A binder for this site on the DUF4440 domain-containing protein from Lactobacillales must cover a chemically mixed surface. Aromatic and aliphatic side chains from strands, loops and a helix lie among amides, charges and exposed backbone, so burying the nonpolar groups risks stranding the polar ones. All structures and binding effects described here were computed, not measured.

Target sequence: MMTIQETSQAIKEAILANDMTAVDYLVADNARFVHMGITFDKASEFEVFNTKKFIYKSIEVAKESVEDYGNTAIIYRKLKLTAVVNGNEVTNPFVVSEVFTRQSGDSWQMVASTYTRIAADFDDYQLL

Starting binder, a 71-residue miniprotein: KKKKKEEDKELLQYLKNELQYMSFLMSVLLKQSKKKGGDGKMTPEDKEQLEFAEQQMNALEEEIKEIQKKN

Folding the sequences together gives this model.
Amino acid sequence: MMTIQETSQAIKEAILANDMTAVDYLVADNARFVHMGITFDKASEFEVFNTKKFIYKSIEVAKESVEDYGNTAIIYRKLKLTAVVNGNEVTNPFVVSEVFTRQSGDSWQMVASTYTRIAADFDDYQLL
Amino acid sequence: KKKKKEEDKELLQYLKNELQYMSFLMSVLLKQSKKKGGDGKMTPEDKEQLEFAEQQMNALEEEIKEIQKKN
């Protein structure tokens, strides 16, 4: 049985490998993904990666906080995401929240994520 | 003055990175919204979200122009 953190890590590793089948297994069908105030459903989020024109290169996590509420858990991360976007490599600083729900059999699925860009100095920004 | 110019240069790069990221994501969202309609007609909800996203991108472009105008 994977922990919340192991489930989240598996999703990140699958995205970095562009293995959307593996991501699909760990993400709820009704999940919602918010990027800079814009809400994507699962199909739209997956299409971002399936184009092969938005490629994650690295996720550099500076700090992480896990809040476990029993059947719901939230992971907060301060991170820098480096991706190739339409052939151009860009690095963006984020606070990312990921919301998981416990499934029957004590497994977890992601039901939401939100990427919020950090406007302040990255090093000075306090996660929690 | 000189410190402010350095801060504007960093802010400009930050905004350009944001714009490139947003522009691609919005192109995907637009394509997907047309598929959901089935006949090329967007739902009211998708139309509202795409209009909001366009406004956000236009605001980014204007902010970039304003910083570039100072230099």

The binder's first helix ran along the site, from Tyr14 beside the target's Arg117 to Lys36 beside the target's Asp41. Its second helix touched the target at Ile38 and Thr39. Each round modified the working design, meaning the best so far, and was compared with it.

## Round 1: Q20D/K31P/K36S

For the binder carrying Q20D/K31P/K36S, predicted association was disfavored relative to the starting design. Gln20 had hydrogen-bonded to the backbone of the target's Val85, while Lys31 and Lys36 had formed salt bridges with the target's Glu47 and Asp41. The variant could not be placed reliably. Removing these charges or putting proline in a helix could each have contributed.

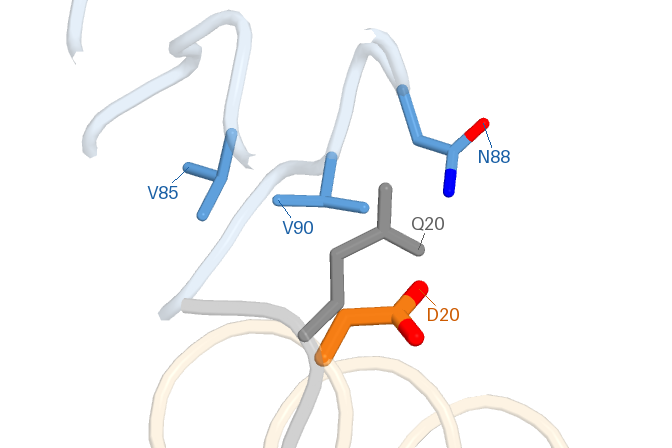
Q20D near the target's Val85, Asn88 and Val90, with the old side chain gray, the new one orange and target residues blue. Throughout, dashed lines are the polar contacts of just the one model drawn; the text counts only contacts that most of the models share.

## Round 2: F24L/L25V/F52V

Per the model, F24L/L25V/F52V probably impaired recognition of the target. Phe24 had rested against the target's Val48, Thr51, Lys53, Phe54 and Val85, and Leu25 against its His35, Phe40 and Val48; Phe52 had only grazed it. No dependable binding geometry emerged, but the smaller side chains may have underfilled this largely nonpolar patch.

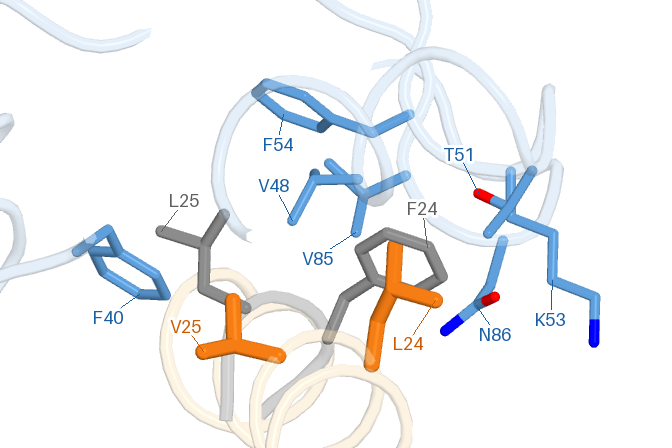
F24L/L25V near the target's Phe40, Val48, Phe54 and Val85.

## Round 3: F24E

The predicted binding outcome for F24E was a large loss against the working design. The binder's position was again uncertain. This single change implicated Phe24 directly, presumably because a carboxylate was a poor substitute for a ring among the target's Val48, Phe54 and Val85.

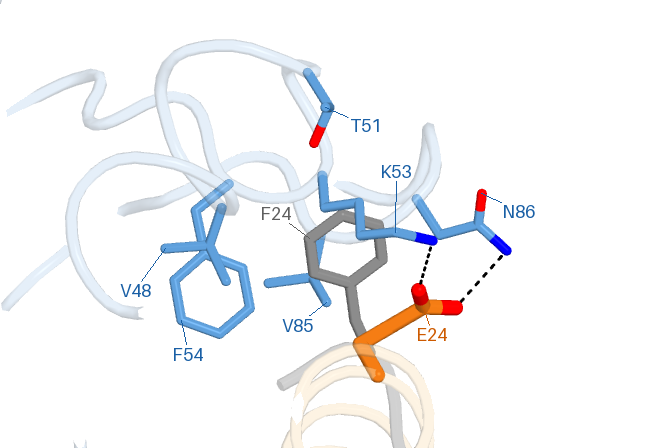
F24E near the target's Val48, Thr51, Phe54 and Val85.

## Round 4: E18D

The E18D variant was predicted to bind better, and it became the working design. Asp18 retained glutamate's contact with the target's Met36 and salt bridge with Arg117, and added a hydrogen bond to the target's Asn92. The binder's Asn17 also bonded to Asn92, although its Tyr14 gave up hydrogen bonds to Arg117. The shorter acid apparently reached both polar partners at once.

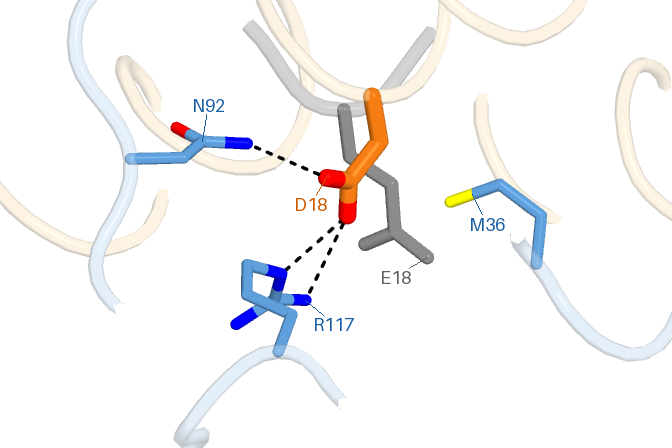
E18D with the target's Met36, Asn92 and Arg117.

## Round 5: D18M

With D18M, modelled association was strongly disfavored relative to the working design. Methionine added contact with the target's Phe94 but lost the Arg117 salt bridge and held Asn92 by only a backbone hydrogen bond. The binder's Asn17 also released Asn92. Extra nonpolar contact seemingly could not replace the carboxylate.

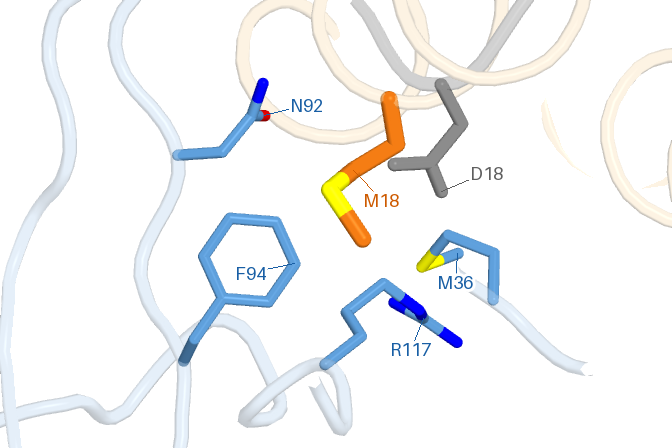
D18M with the target's Met36, Asn92, Phe94 and Arg117.

## Round 6: D18S/Q56R

According to the model, D18S/Q56R probably impaired recognition severely. Ser18 still touched the target's Arg117 and had a backbone hydrogen bond with Asn92, but the salt bridge and Met36 contact were gone. Arg56 bonded to the target's Met36 backbone, where glutamine had made no stable contact. Though the changes were not separated, the result again suggested a need for an acid at position 18.

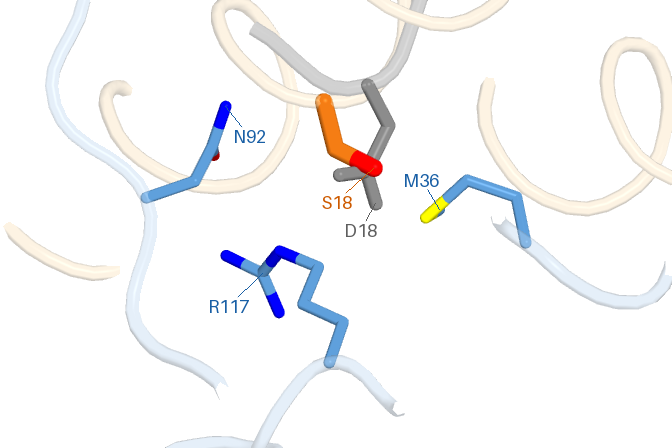
D18S with the target's Met36, Asn92 and Arg117.

## Round 7: Q20F

For Q20F, the computed binding outcome was a loss. Phenylalanine exchanged Gln20's hydrogen bond to the target's Asn88 for contact with Val85 and Asn88. The binder's Tyr14 and Asn17 both disengaged from the target's Asn92, so the ring may have disturbed the neighboring polar contacts.

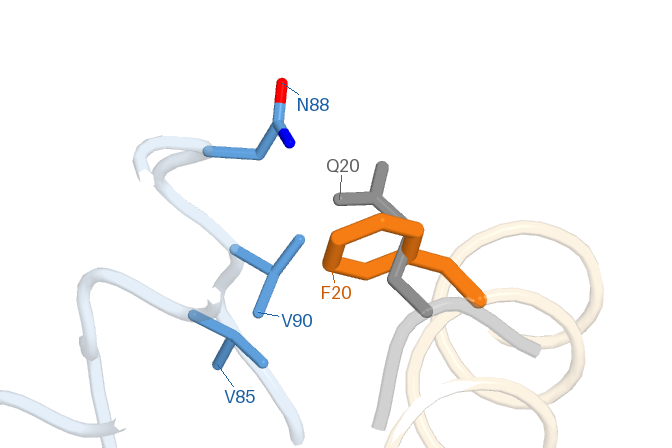
Q20F with the target's Val85, Asn88 and Val90.

## Round 8: M22L/L29F

The M22L/L29F variant was judged better in predicted binding, and both changes were carried forward. Leu22 kept methionine's contacts with the target's Met36 and Ile38, and Phe29 kept leucine's with Ile38 and Phe40. The binder's Gln56 gained a hydrogen bond to the Met36 backbone. A closer nonpolar fit was plausible, but the unchanged partners left it unclear which change helped.

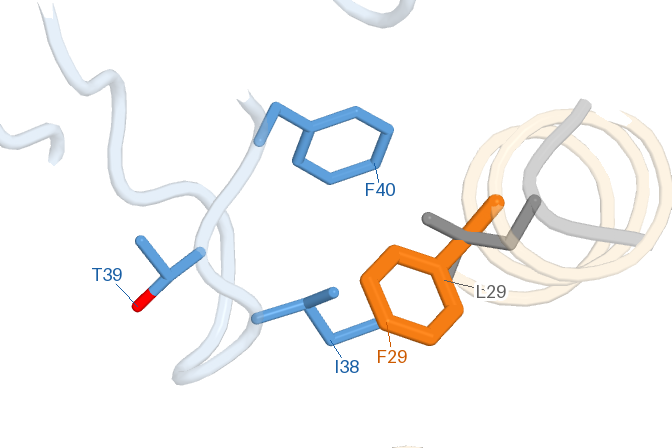
L29F with the target's Ile38, Thr39 and Phe40.

## Round 9: F24Y/Q49Y

Predicted association of the F24Y/Q49Y binder was disfavored relative to the working design. Tyr24 kept most of phenylalanine's contacts and hydrogen-bonded to the target's Thr51 and Val48 backbone. Tyr49 replaced glutamine's bonds to the target's Thr39 with bonds along the backbone from Gly37 to Thr39. These new bonds may not have repaid the cost of removing water from the hydroxyls.

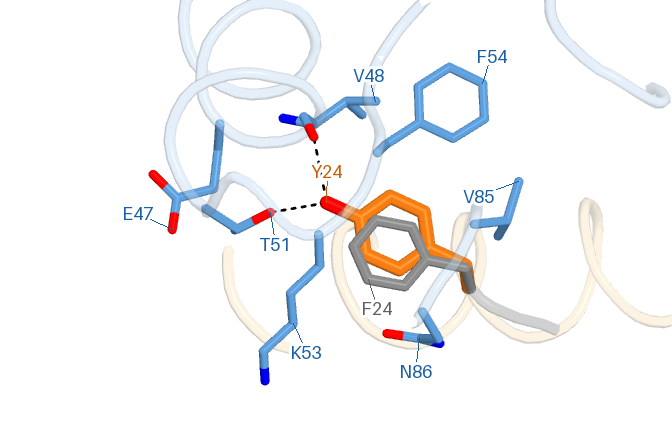
F24Y with the target's Val48, Thr51, Phe54 and Val85.

## Round 10: L25F

In the model, L25F probably left recognition intact, and the working design kept leucine. Phe25 retained the contacts with the target's His35, Phe40 and Val48 and also reached Phe54, while the binder's Tyr14 lost its hold on the target's Thr91 and Asn92. The patch appeared to accept a ring without rewarding it.

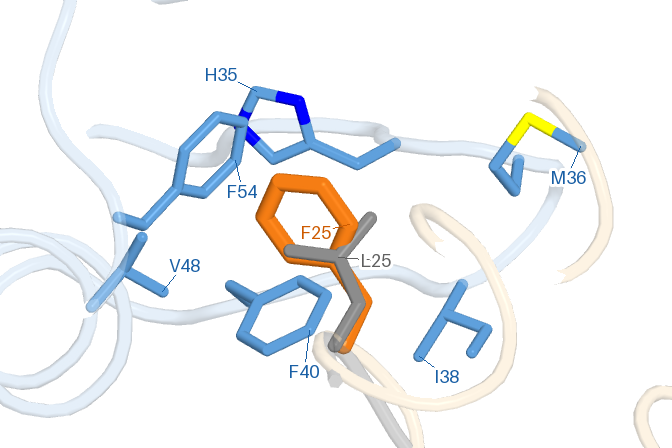
L25F with the target's His35, Phe40, Val48 and Phe54.

## Round 11: N17D/K36R

The binding outcome expected for N17D/K36R was a large loss. Asp17 still touched the target's Val90 but lacked asparagine's hydrogen bonds to the Thr91 backbone and Asn92. Arg36 preserved lysine's salt bridge with the target's Asp41 and added a bond to Ser44. The contacts made position 17 the likelier cause.

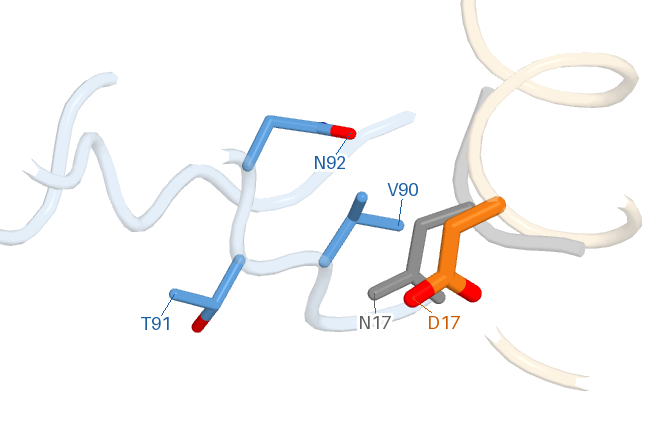
N17D with the target's Val90, Thr91 and Asn92.

## Round 12: Y14N/F29M/Q56H

The Y14N/F29M/Q56H variant was predicted to bind far worse than the working design. Tyr14 had lain along the target's Thr91, Asn92 and Pro93, whereas Asn14 touched only Arg117. Met29 lost the target's Phe40, and His56 only brushed Met36 in place of glutamine's hydrogen bond. The binder's Asp18 also released Asn92. Removing either ring could have contributed.

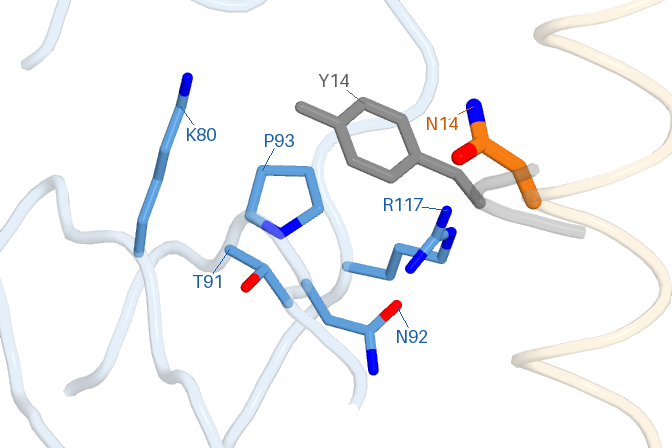
Y14N with the target's Thr91, Asn92, Pro93 and Arg117.

## Round 13: D18E/Y21M

For the binder carrying D18E/Y21M, computed association was disfavored. Glu18 kept the salt bridge with the target's Arg117 but lost Asn92 and Met36. Met21 still touched the target's Phe54 and Phe94 and reached Asn92, but lacked tyrosine's Met36 contact and hydrogen bond to His35. Reversing the change from round 4 probably explained at least part of the loss.

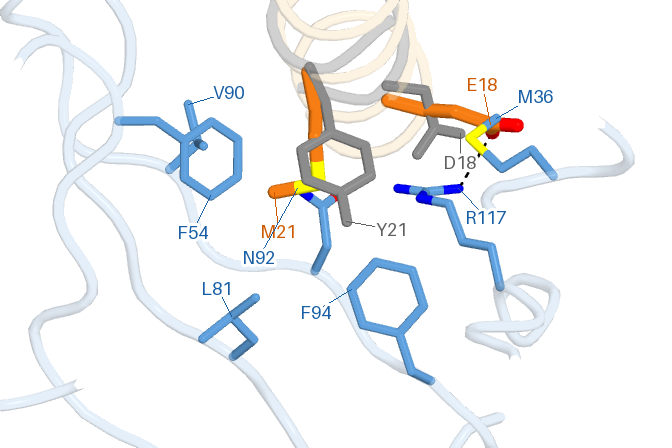
D18E/Y21M with the target's Met36, Phe54, Asn92, Phe94 and Arg117.

## Round 14: Q32M/F52A/Q56H

Per the model, Q32M/F52A/Q56H probably enhanced recognition, and all three changes entered the working design. Met32 extended glutamine's contacts with the target's Ser44 and Glu47 to Ala43, and the binder's Lys31 regained its salt bridge with Glu47. His56 leaned against the target's Met36 instead of bonding to its backbone. Neither residue at position 52 made lasting contact. Better coverage of the target's helix may have helped, but no change was tested alone.

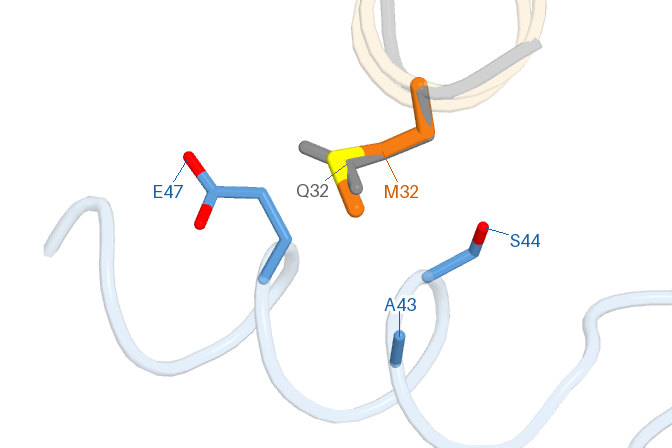
Q32M with the target's Ala43, Ser44 and Glu47.

## Round 15: Y14H/L22I/K31R

Against the working design, the predicted binding outcome for Y14H/L22I/K31R was a loss. His14 merely skimmed the target's Arg117, abandoning tyrosine's hydrogen bond to Lys80 and contacts from Thr91 to Pro93. Ile22 lost the target's Ile38, while Arg31 kept the salt bridge with Glu47. The binder's Asp18 again released the target's Asn92, suggesting that Tyr14 supported that bond.

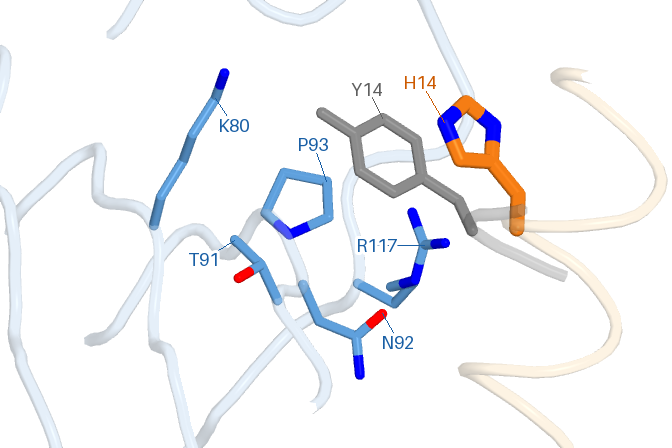
Y14H with the target's Lys80, Thr91, Asn92, Pro93 and Arg117.

## Round 16: N17D

The N17D variant was judged far worse in modelled binding. As in round 11, the hydrogen bonds to the target's Thr91 backbone and Asn92 disappeared, and the binder's Tyr14 lost contacts along that strand. This change therefore sufficed for a large loss, probably because aspartate's side chain cannot donate hydrogen bonds as asparagine's does.

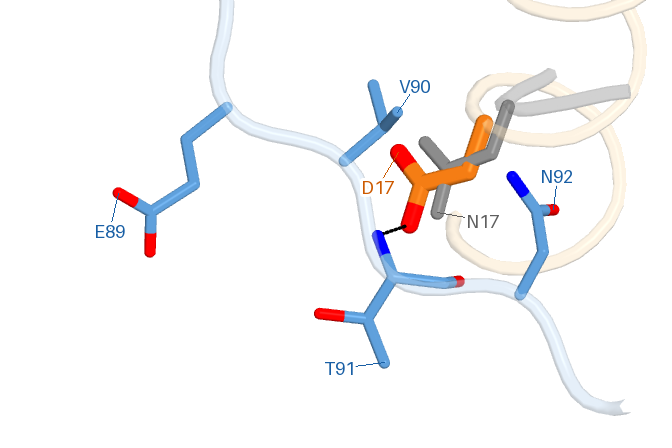
N17D with the target's Glu89, Val90, Thr91 and Asn92.

## Round 17: Y14F/Y21F/K36R

With Y14F/Y21F/K36R, predicted association was strongly disfavored. Phe14 left the target's Lys80 and Thr91 to Pro93 for Arg117 and Ala119. Phe21 kept the target's Met36 and Phe54 but lost Val85, Val90, Asn92 and Phe94. Arg36 again paired with the target's Asp41 and bonded to Ser44. One or both tyrosine hydroxyls may have helped seat the helix.

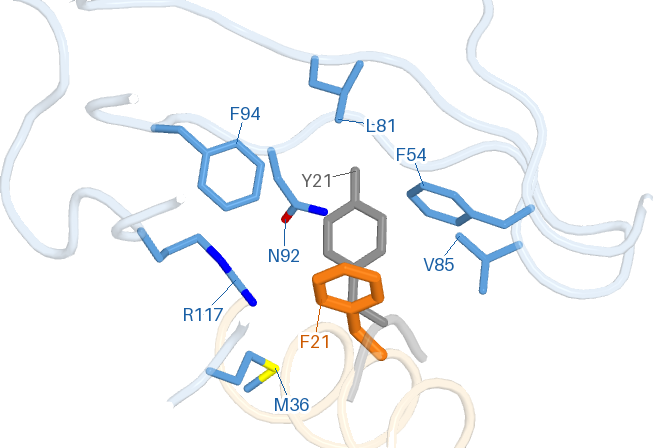
Y21F with the target's Met36, Phe54, Val85, Asn92 and Phe94.

## Round 18: Q20L/L25F/F29A

The model indicated that Q20L/L25F/F29A probably left recognition intact, and the changes were not adopted. Leu20 traded the hydrogen bond to the target's Asn88 for added contact with Val85 and Val90. Phe25 exchanged the target's Met36 for Phe54, and Ala29 kept Phe40 but lost Ile38. Gains and losses may have cancelled. As in round 10, the binder's Tyr14 lost strand contacts with no net predicted penalty, so such losses alone did not explain outcomes.

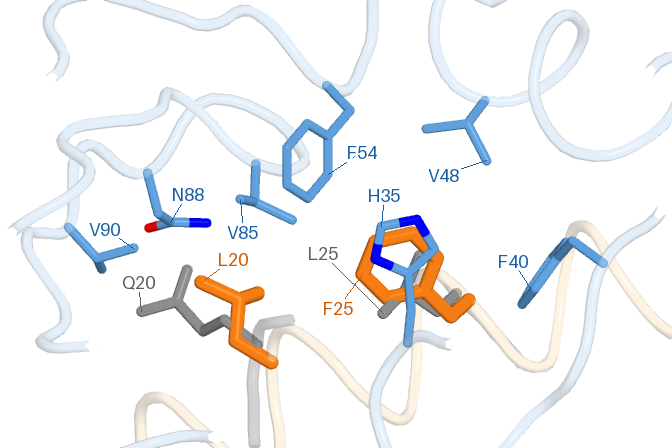
Q20L/L25F with the target's His35, Phe40, Phe54, Val85, Asn88 and Val90.

## Round 19: L15I/Q49F/A53F

The computed binding outcome for L15I/Q49F/A53F was a large loss. Ile15, like leucine, made only marginal contact with the target's Arg117. Phe49 gave up glutamine's hydrogen bond to the target's Thr39 backbone and touched Ile38, as did Phe53 in alanine's place. Crowding around Ile38 was possible, though the contacts did not establish it.

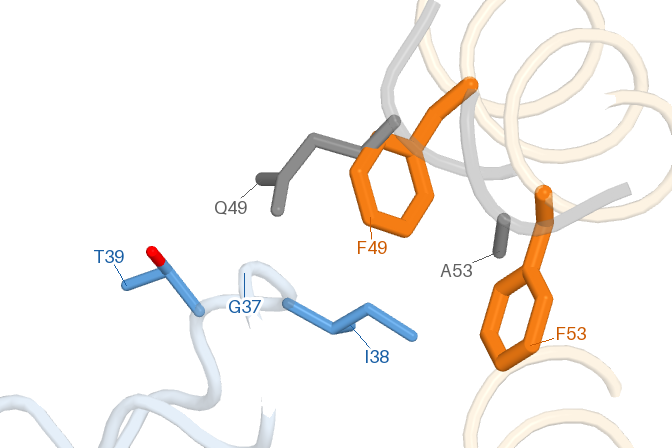
Q49F/A53F with the target's Gly37, Ile38 and Thr39.

## What the predictions favored

The best design came from round 14 and carried E18D/M22L/L29F/Q32M/F52A/Q56H. It was predicted to bind far better than the starting design, with a confidently modelled interface.

Final binder: KKKKKEEDKELLQYLKNDLQYLSFLMSVFLKMSKKKGGDGKMTPEDKEQLEAAEQHMNALEEEIKEIQKKN

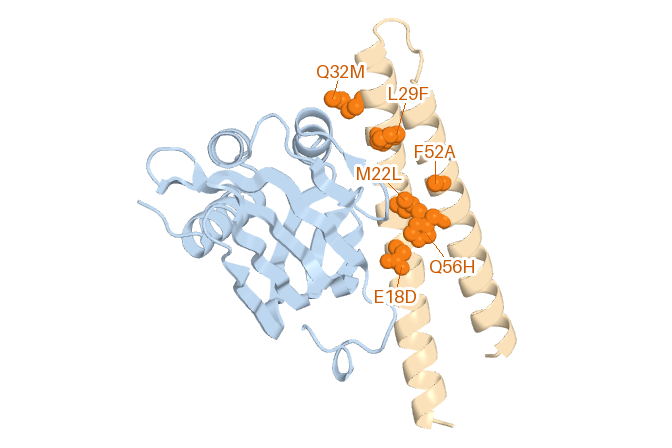
The final complex, with the target pale blue, the binder pale orange and side chains that differ from the start as orange spheres.

The predictions favored precise polar chemistry around the target's Asn92. On the binder, this meant an amide at position 17, able to donate to the strand, and a short acid at 18, reaching both Asn92 and Arg117. Single changes supported both preferences. Tyrosines were favored at binder positions 14 and 21, although that evidence came from combined changes.

Further along the helix, the predictions favored nonpolar side chains on the binder: Phe24 against the target's Val48, Phe54 and Val85, and leucine or phenylalanine at 25 against its Phe40. The binder's Leu22, Phe29, Met32 and His56 extended this coverage but earned no individual credit. At the edges, the best design kept Lys31 and Lys36 opposite the target's Glu47 and Asp41, and Gln49 bonded to the target's Thr39 backbone.

On the binder, the predictions argued against an acid at 17 or 24, loss of the acid at 18, phenylalanine at 20 and, less certainly, smaller side chains at 24 and 25 together or aromatic rings at 49 and 53.